Interviewer: The target is an HMA domain-containing protein from Oryza.

Target sequence: MKQKIVIKACMPCDGCRSKALGVAAKADGVISMAITGDDKDRLEVVGVGVDVTCLVICLRKKVRYAEN

Starting nanobody: QVQLQESGGGLVQAGGSLTLSCAVSGLISSIDAVGWFRQAPGKEREFVAAIILSDGAAYYTDSVKGRFTISRDNAKNTVFLQMNSLKPEDTAVYYCAANRKSDILVYNYPESYNYWGQGTQVTVSS

Co-folded model of the target and the binder:
């Protein structure tokens, strides 16, 4: 069964967005992914059996919120 | 601080319609999205719909797509869930929820939401 997961993440630059896509591409069960939203701050992931907790943890490690 | 108050629940026959309202008060500028979740007896709380306040983007669980519409008013203090073509399976307590702005959020997971209403009962009879 496919699931769609919509994640907001702080991705202010092309490098950050590439890192986020890389994290999603390595996750088990991911079929497709895209950056969406007016500010390019949403990561939409379609997959089967995706461990969302693990995905979020990996994103937090690789994609950082700029302080101020 | 943010407070949420649901209204509009009730008893409706299958095929009918209801509109739920979620009045949002307090520090609304701190909120990224408002969502609706529901919990049927003996089941886990499940995602129904969410609206992102900054751009109006809406997301729905598959079982309600085409039947439910999430929206907000122009004053941006009230979020609505228009429920059409209701089925007995839609019977549940419906909760509105809001999340604080954050670096990472998962809009269709209840763990991402910081503020919750008390819930409103929707009962769909056959």
């Amino acid at each position: 069964m496919k699931q769609k997961i919509v994640i907001k993440a702080c991705m202010p630059c092309d490098g950050c967005r590439s890192k986020a896509l890389g994290v999603a591409a390595k996750a088990d069960g991911v079929i497709s992914m895209a950056i969406t939203g007016d500010d390019k701050d949403r990561l939409e992931v379609v997959g089967v059996g995706v461990d969302v907790t693990c995905l979020v943890i990996c994103l937090r490690k690789k994609v950082r919120y700029a302080e101020n | 601080q943010v407070q949420l108050q649901e209204s509009g629940g009730g008893l409706v026959q299958a095929g009918g319609s209801l509109t739920l309202s979620c009045a949002v008060s307090g520090l609304i500028s701190s909120i990224d999205a408002v969502g609706w979740f529901r919990q049927a007896p003996g089941k886990e709380r499940e995602f129904v719909a969410a609206i992102i306040l900054s751009d109006g983007a809406a997301y729905y669980t598959d079982s309600v797509k085409g039947r439910f519409t999430i929206s907000r008013d122009n004053a941006k203090n009230t979020v609505f869930l228009q429920m059409n073509s209701l089925k007995p399976e839609d019977t549940a307590v419906y909760y509105c929820a809001a999340n604080r702005k954050s670096d990472i959020l998962v809009y269709n997971y209840p763990e991402s939401y910081n503020y919750w209403g008390q819930g409103t009962q929707v009962t769909v009879s056959s």

Designer: All structures and binding effects here come from computer modelling, not measurement.

Interviewer: What do the binder replacements I52->E and Y59->K do?

Designer: They are predicted to diminish binding. In CDR2, I52 lies against target R42, while Y59 touches target V6 and hydrogen-bonds to E44. The new charges look complementary, but no reliable pose emerges, perhaps because nonpolar packing is lost.

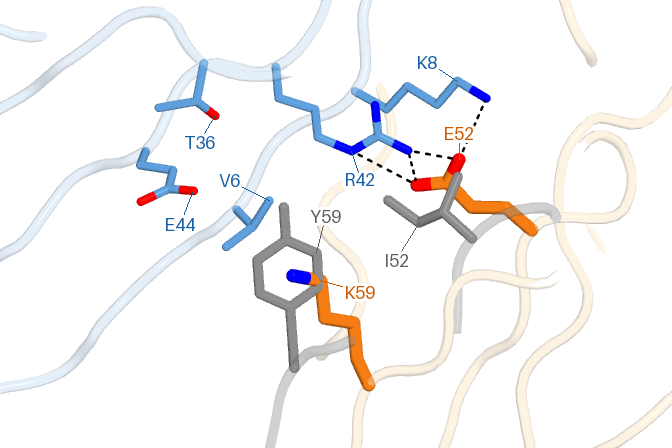
I52->E and Y59->K near target V6, R42 and E44, with old side chains gray, new ones orange and target residues blue. In every panel, a dashed line is a polar contact in that particular model; the description keeps to bonds found in a majority of the models.

Interviewer: From the start again, D55->S and Y109->R?

Designer: Computed binding goes down, and the binder's placement becomes uncertain. Losing either D55's salt bridge to target R42 or Y109's packing against target V52 could be responsible.

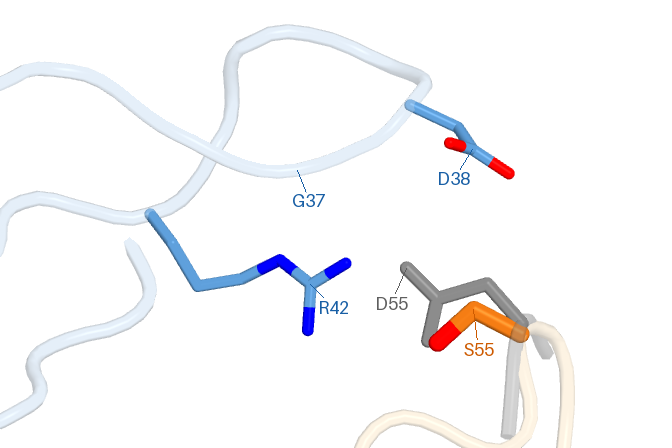
D55->S overlaid on the earlier pose, near target D38 and R42.

Interviewer: And S102->A with L105->K, in CDR3?

Designer: The pair ranks lower, without a dependable pose. S102 only grazes target K8, whereas L105 rests against it and pairs with its backbone. A second lysine there may be repelled.

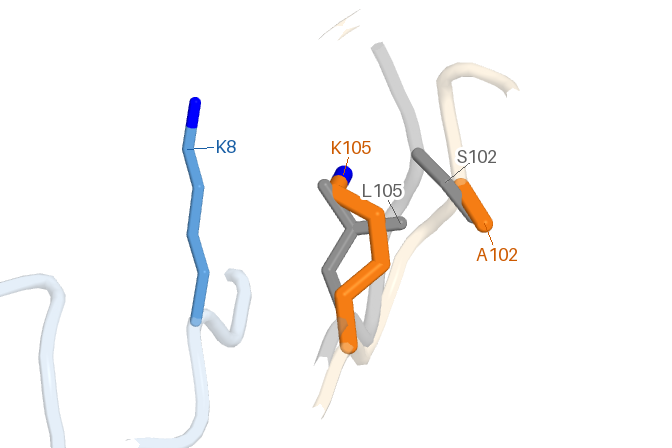
S102->A and L105->K beside target K8.

Interviewer: What about Y107->L?

Designer: It is predicted to boost binding, so this becomes the parent for the next step. Leucine keeps the backbone bond and packing with target V6 but gives up K8 and R42. Binder D32 and I52 now pack against that K8, and Y59 against R42, which may compensate.

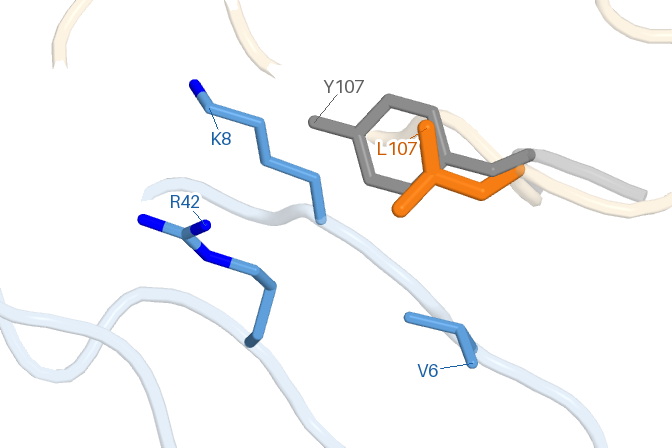
Y107->L with target V6, K8 and R42.

Interviewer: How does Y59->W fare on that parent?

Designer: It is predicted to destabilize the complex. Tyrosine touches target V6 and hydrogen-bonds to R42; tryptophan meets target K4 and V46 in a shifted pose, and binder D32 loses its salt bridge to target K8. The larger ring may fit poorly.

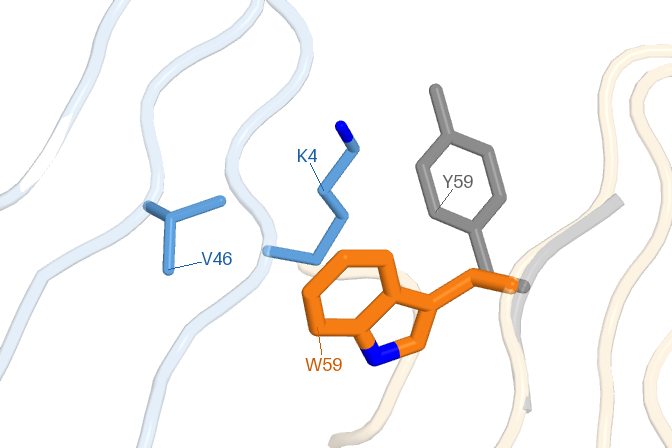
Y59->W near target K4 and V46, with the old binder overlaid on the new pose.

Interviewer: Y59->M together with I104->N?

Designer: Computed binding falls sharply, leaving no trustworthy pose. I104 nestles against V56, L59 and R60 on the target's helix, a largely nonpolar surface that probably suits asparagine badly. Removing the binder's Y59 ring may also cost something.

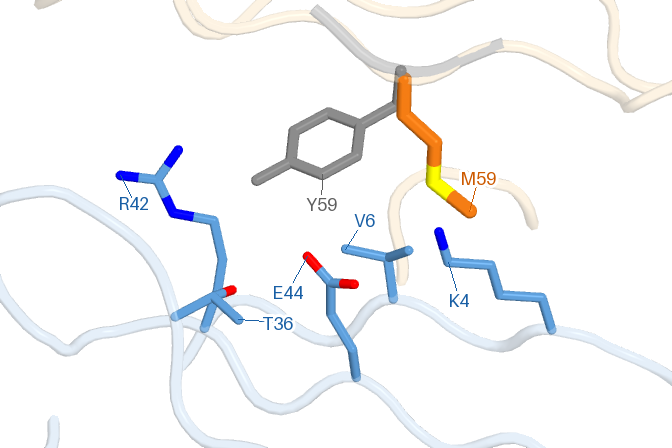
Y59->M overlaid on the earlier pose, near target V6 and R42.

Interviewer: What happens with A33->L and L107->Y?

Designer: This ranks higher and becomes the parent. Y107 spreads across target V6, I7 and K8, where leucine reaches only V6, and binder D55 takes over the salt bridge to K8 from D32. L33, in CDR1, has no lasting target contact, yet it is now the only difference from the start, so it may help by shaping the loops.

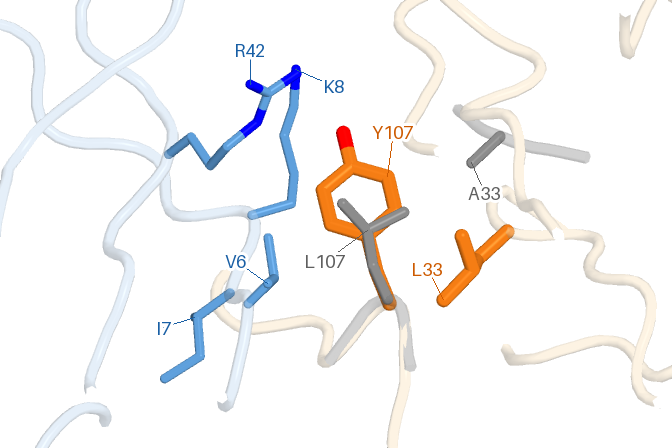
A33->L and L107->Y with target V6, I7, K8 and R42.

Interviewer: Now Y59->W with L105->M?

Designer: Computed binding goes down. W59 trades a hydrogen bond to target K4 for wider packing over K4, V6, R42 and E44, while M105 keeps its backbone bond to target K8. The lost hydrogen bond may outweigh the added packing.

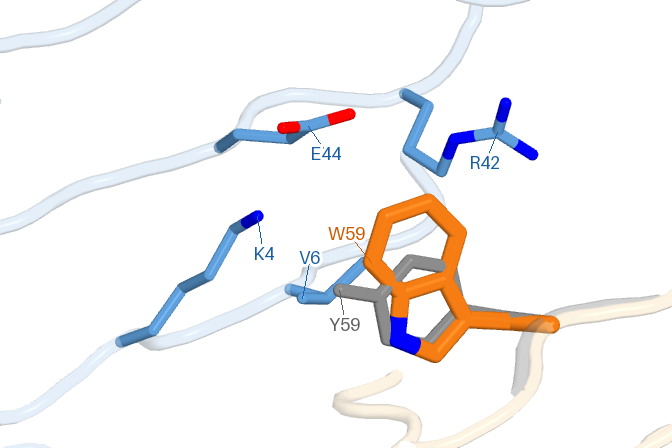
Y59->W with target K4, V6, R42 and E44.

Interviewer: A58->T by itself?

Designer: It is predicted to diminish binding greatly, and no convincing pose remains. A58 hydrogen-bonds to target R42 through its backbone, which threonine could also do, so that contact doesn't explain the result.

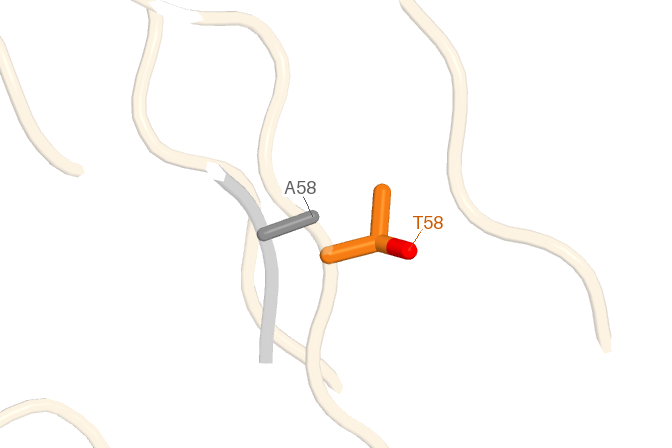
A58->T in the binder.

Interviewer: And I52->S with Y59->W?

Designer: Computed binding is about unchanged, so the parent stays. S52 touches target K8 as isoleucine does, and W59 again exchanges its hydrogen bond for packing. Binder D32 regains its salt bridge to target K8, possibly offsetting a cost of tryptophan.

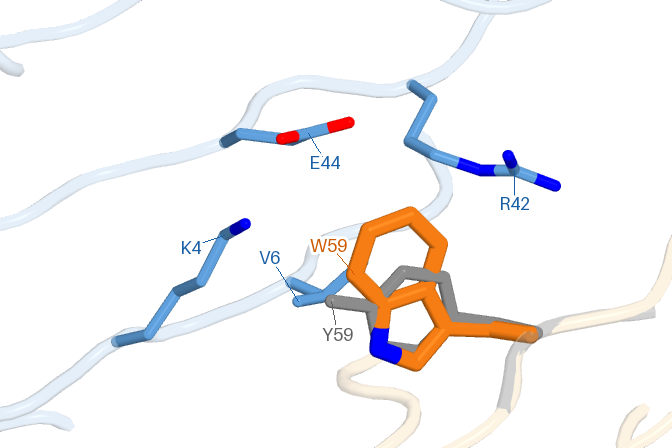
Y59->W beside target K4, V6, R42 and E44.

Interviewer: What of V106->A and Y109->G?

Designer: They rank far lower, with no credible pose. V106 brushes target I5, V6, I7, V52 and V56, and Y109 leans on target V52. Shrinking both probably uncovers this nonpolar patch, and glycine may loosen the loop.

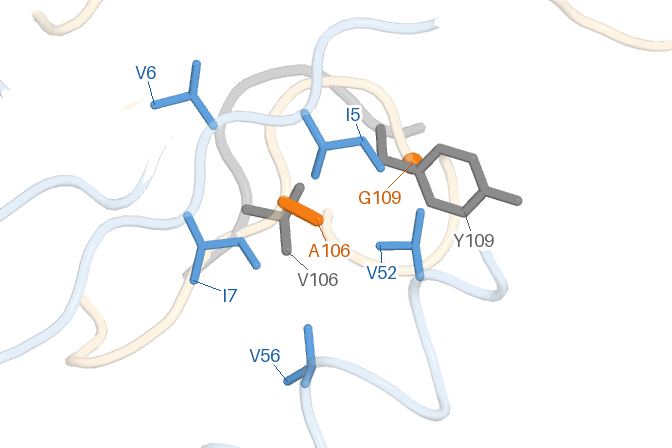
V106->A and Y109->G near target I5, I7, V52 and V56.

Interviewer: D103->E with Y109->D?

Designer: These are predicted to destabilize the complex severely. The pose shifts: E103 forms a salt bridge with target R60, but its backbone pairing moves from target C10 to K8. D109 meets target M1 instead of V52, plausibly because a charge is unwelcome beside valine.

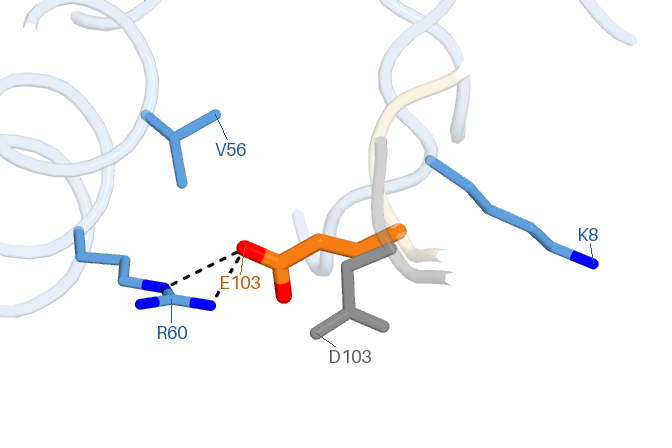
D103->E near target K8, V56 and R60, with the old binder overlaid on the new pose.

Interviewer: How about A58->N and Y109->N?

Designer: Computed binding drops steeply. The binder shifts, and neither asparagine holds a steady contact, so the backbone bond to target R42 and packing on target V52 both disappear. Binder position 109 may need a hydrophobic group, though this step doesn't isolate it.

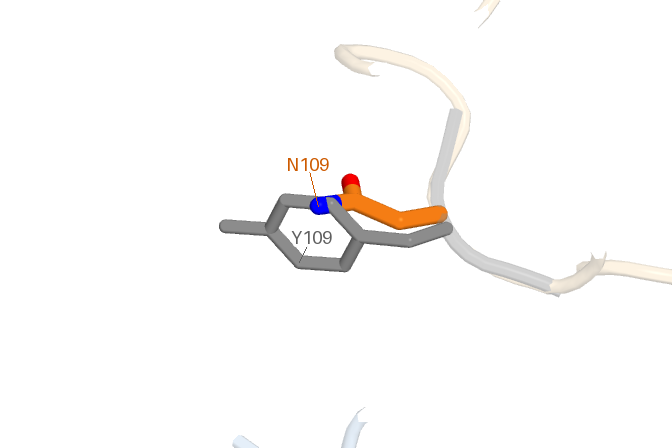
Y109->N, with the old binder overlaid on the new pose.

Interviewer: L105->I and N108->Q?

Designer: The design ranks much lower and cannot be placed reliably. L105 pairs with the backbone of target K8, and N108 hydrogen-bonds to that of target K4 and V6. Such bonds need precise geometry, which earlier branching or a longer amide could upset.

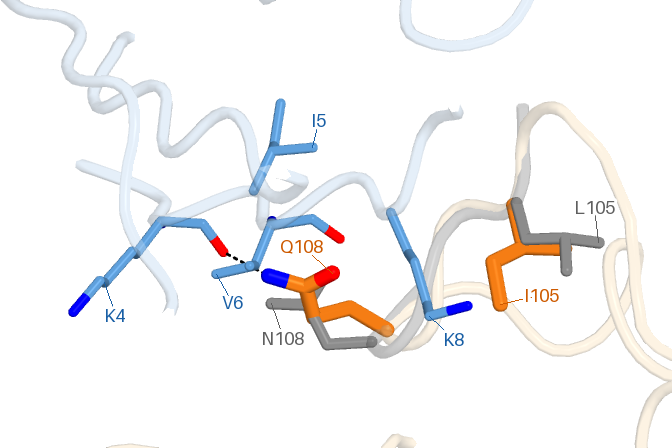
L105->I and N108->Q with target K4, V6 and K8.

Interviewer: And L105->M alone?

Designer: Predicted binding holds level, and the parent is kept. Methionine preserves the backbone bond to target K8 and adds packing there. That points to W59 as the liability when the two come together.

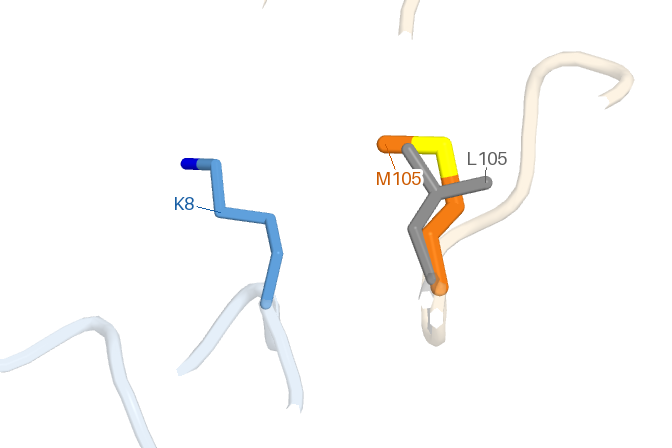
L105->M beside target K8.

Interviewer: What does I52->S do with A58->T?

Designer: Together they are predicted to stabilize the complex, giving a new parent. S52 still touches target K8, and T58 retains the backbone bond to target R42. Binder D32 gains a salt bridge to target K8, and Y109 reaches target I5. Since threonine alone fares so poorly, the smaller serine may make room for it.

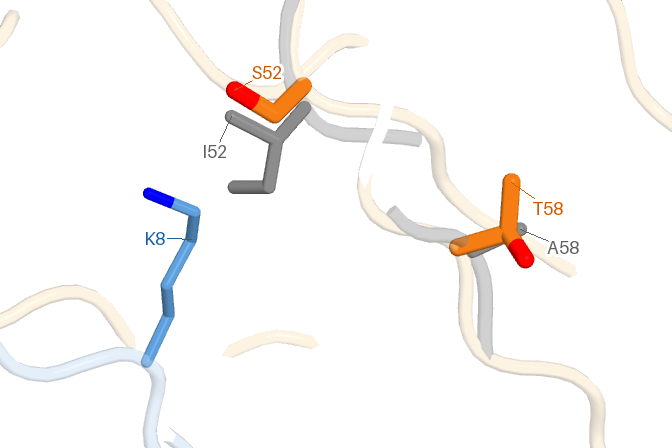
I52->S and A58->T with target K8.

Interviewer: Next, L105->M with Y109->L?

Designer: Computed binding goes up, and both are carried forward. M105 maintains backbone pairing with target K8. L109 loses tyrosine's hydrogen bond to target Q3 but still covers target I5 and V52. Methionine's earlier neutrality hints that leucine helps, but the contacts don't explain the gain: binder D32's salt bridge and D103's bond to target C10 also vanish.

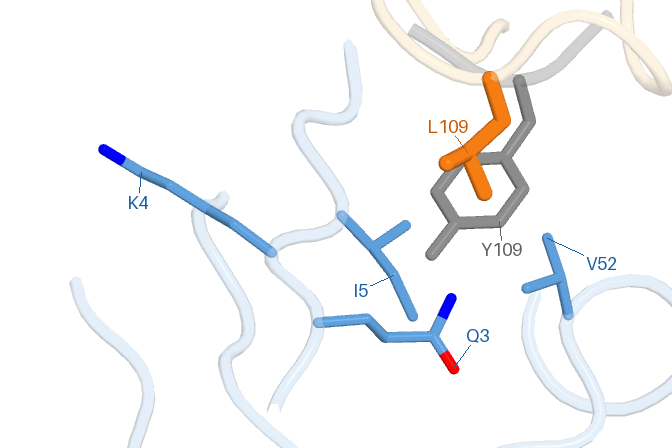
Y109->L near target Q3, I5 and V52.

Interviewer: S52->P and V106->P?

Designer: They are predicted to diminish binding drastically, with no dependable pose. S52 contacts target K8, while V106 skims the target between two binder residues that pair with its strand. Proline restricts the backbone and could distort either loop.

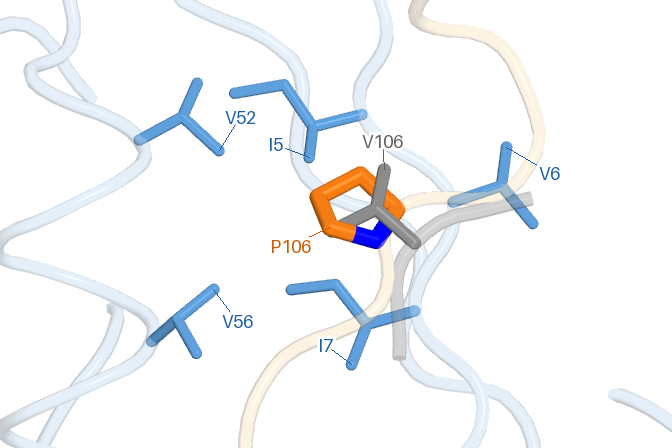
V106->P overlaid on the earlier pose, near target I5, V6, I7, V52 and V56.

Interviewer: And Y59->W on this parent?

Designer: It ranks far lower. Tryptophan keeps the packing on target V6 and R42 and adds E44, but loses the hydrogen bond to target K4. Tyrosine's hydroxyl may matter, although the cost evidently depends on the surrounding residues.

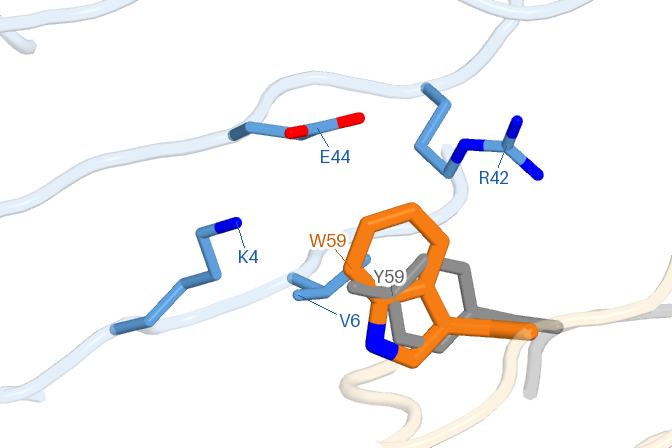
Y59->W among target K4, V6, R42 and E44.

Interviewer: Which design is best overall?

Designer: The one carrying A33->L, I52->S, A58->T, L105->M and Y109->L. It ranks far above the start, with a confidently predicted interface.

Final sequence: QVQLQESGGGLVQAGGSLTLSCAVSGLISSIDLVGWFRQAPGKEREFVAAISLSDGATYYTDSVKGRFTISRDNAKNTVFLQMNSLKPEDTAVYYCAANRKSDIMVYNLPESYNYWGQGTQVTVSS

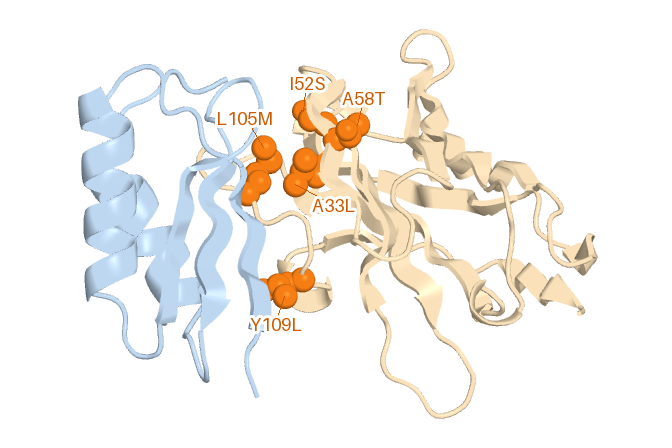
The final complex, with the target pale blue, the binder pale orange and side chains that differ from the start as orange spheres.

Interviewer: So what does this target want from a binder?

Designer: The predictions favor a CDR3 that runs along the target's strand, with binder positions 105 and 107 pairing with the backbone of target K8 and V6, and N108's short amide bonding alongside. Leucine or methionine suits 105, and tyrosine serves at 107 when L33 is present. Hydrophobic side chains are favored on either side: isoleucine at 104 against the target's helix, and leucine or tyrosine at 109 against target I5 and V52.

In CDR2, they favor Y59 reaching target K4, V6 and R42, an acidic D55 near target K8, and T58 only with the small S52. They generally disfavor tryptophan at 59 and, judging from paired replacements, proline in these loops, lysine at 105, asparagine at 104, and charged or small residues at 109.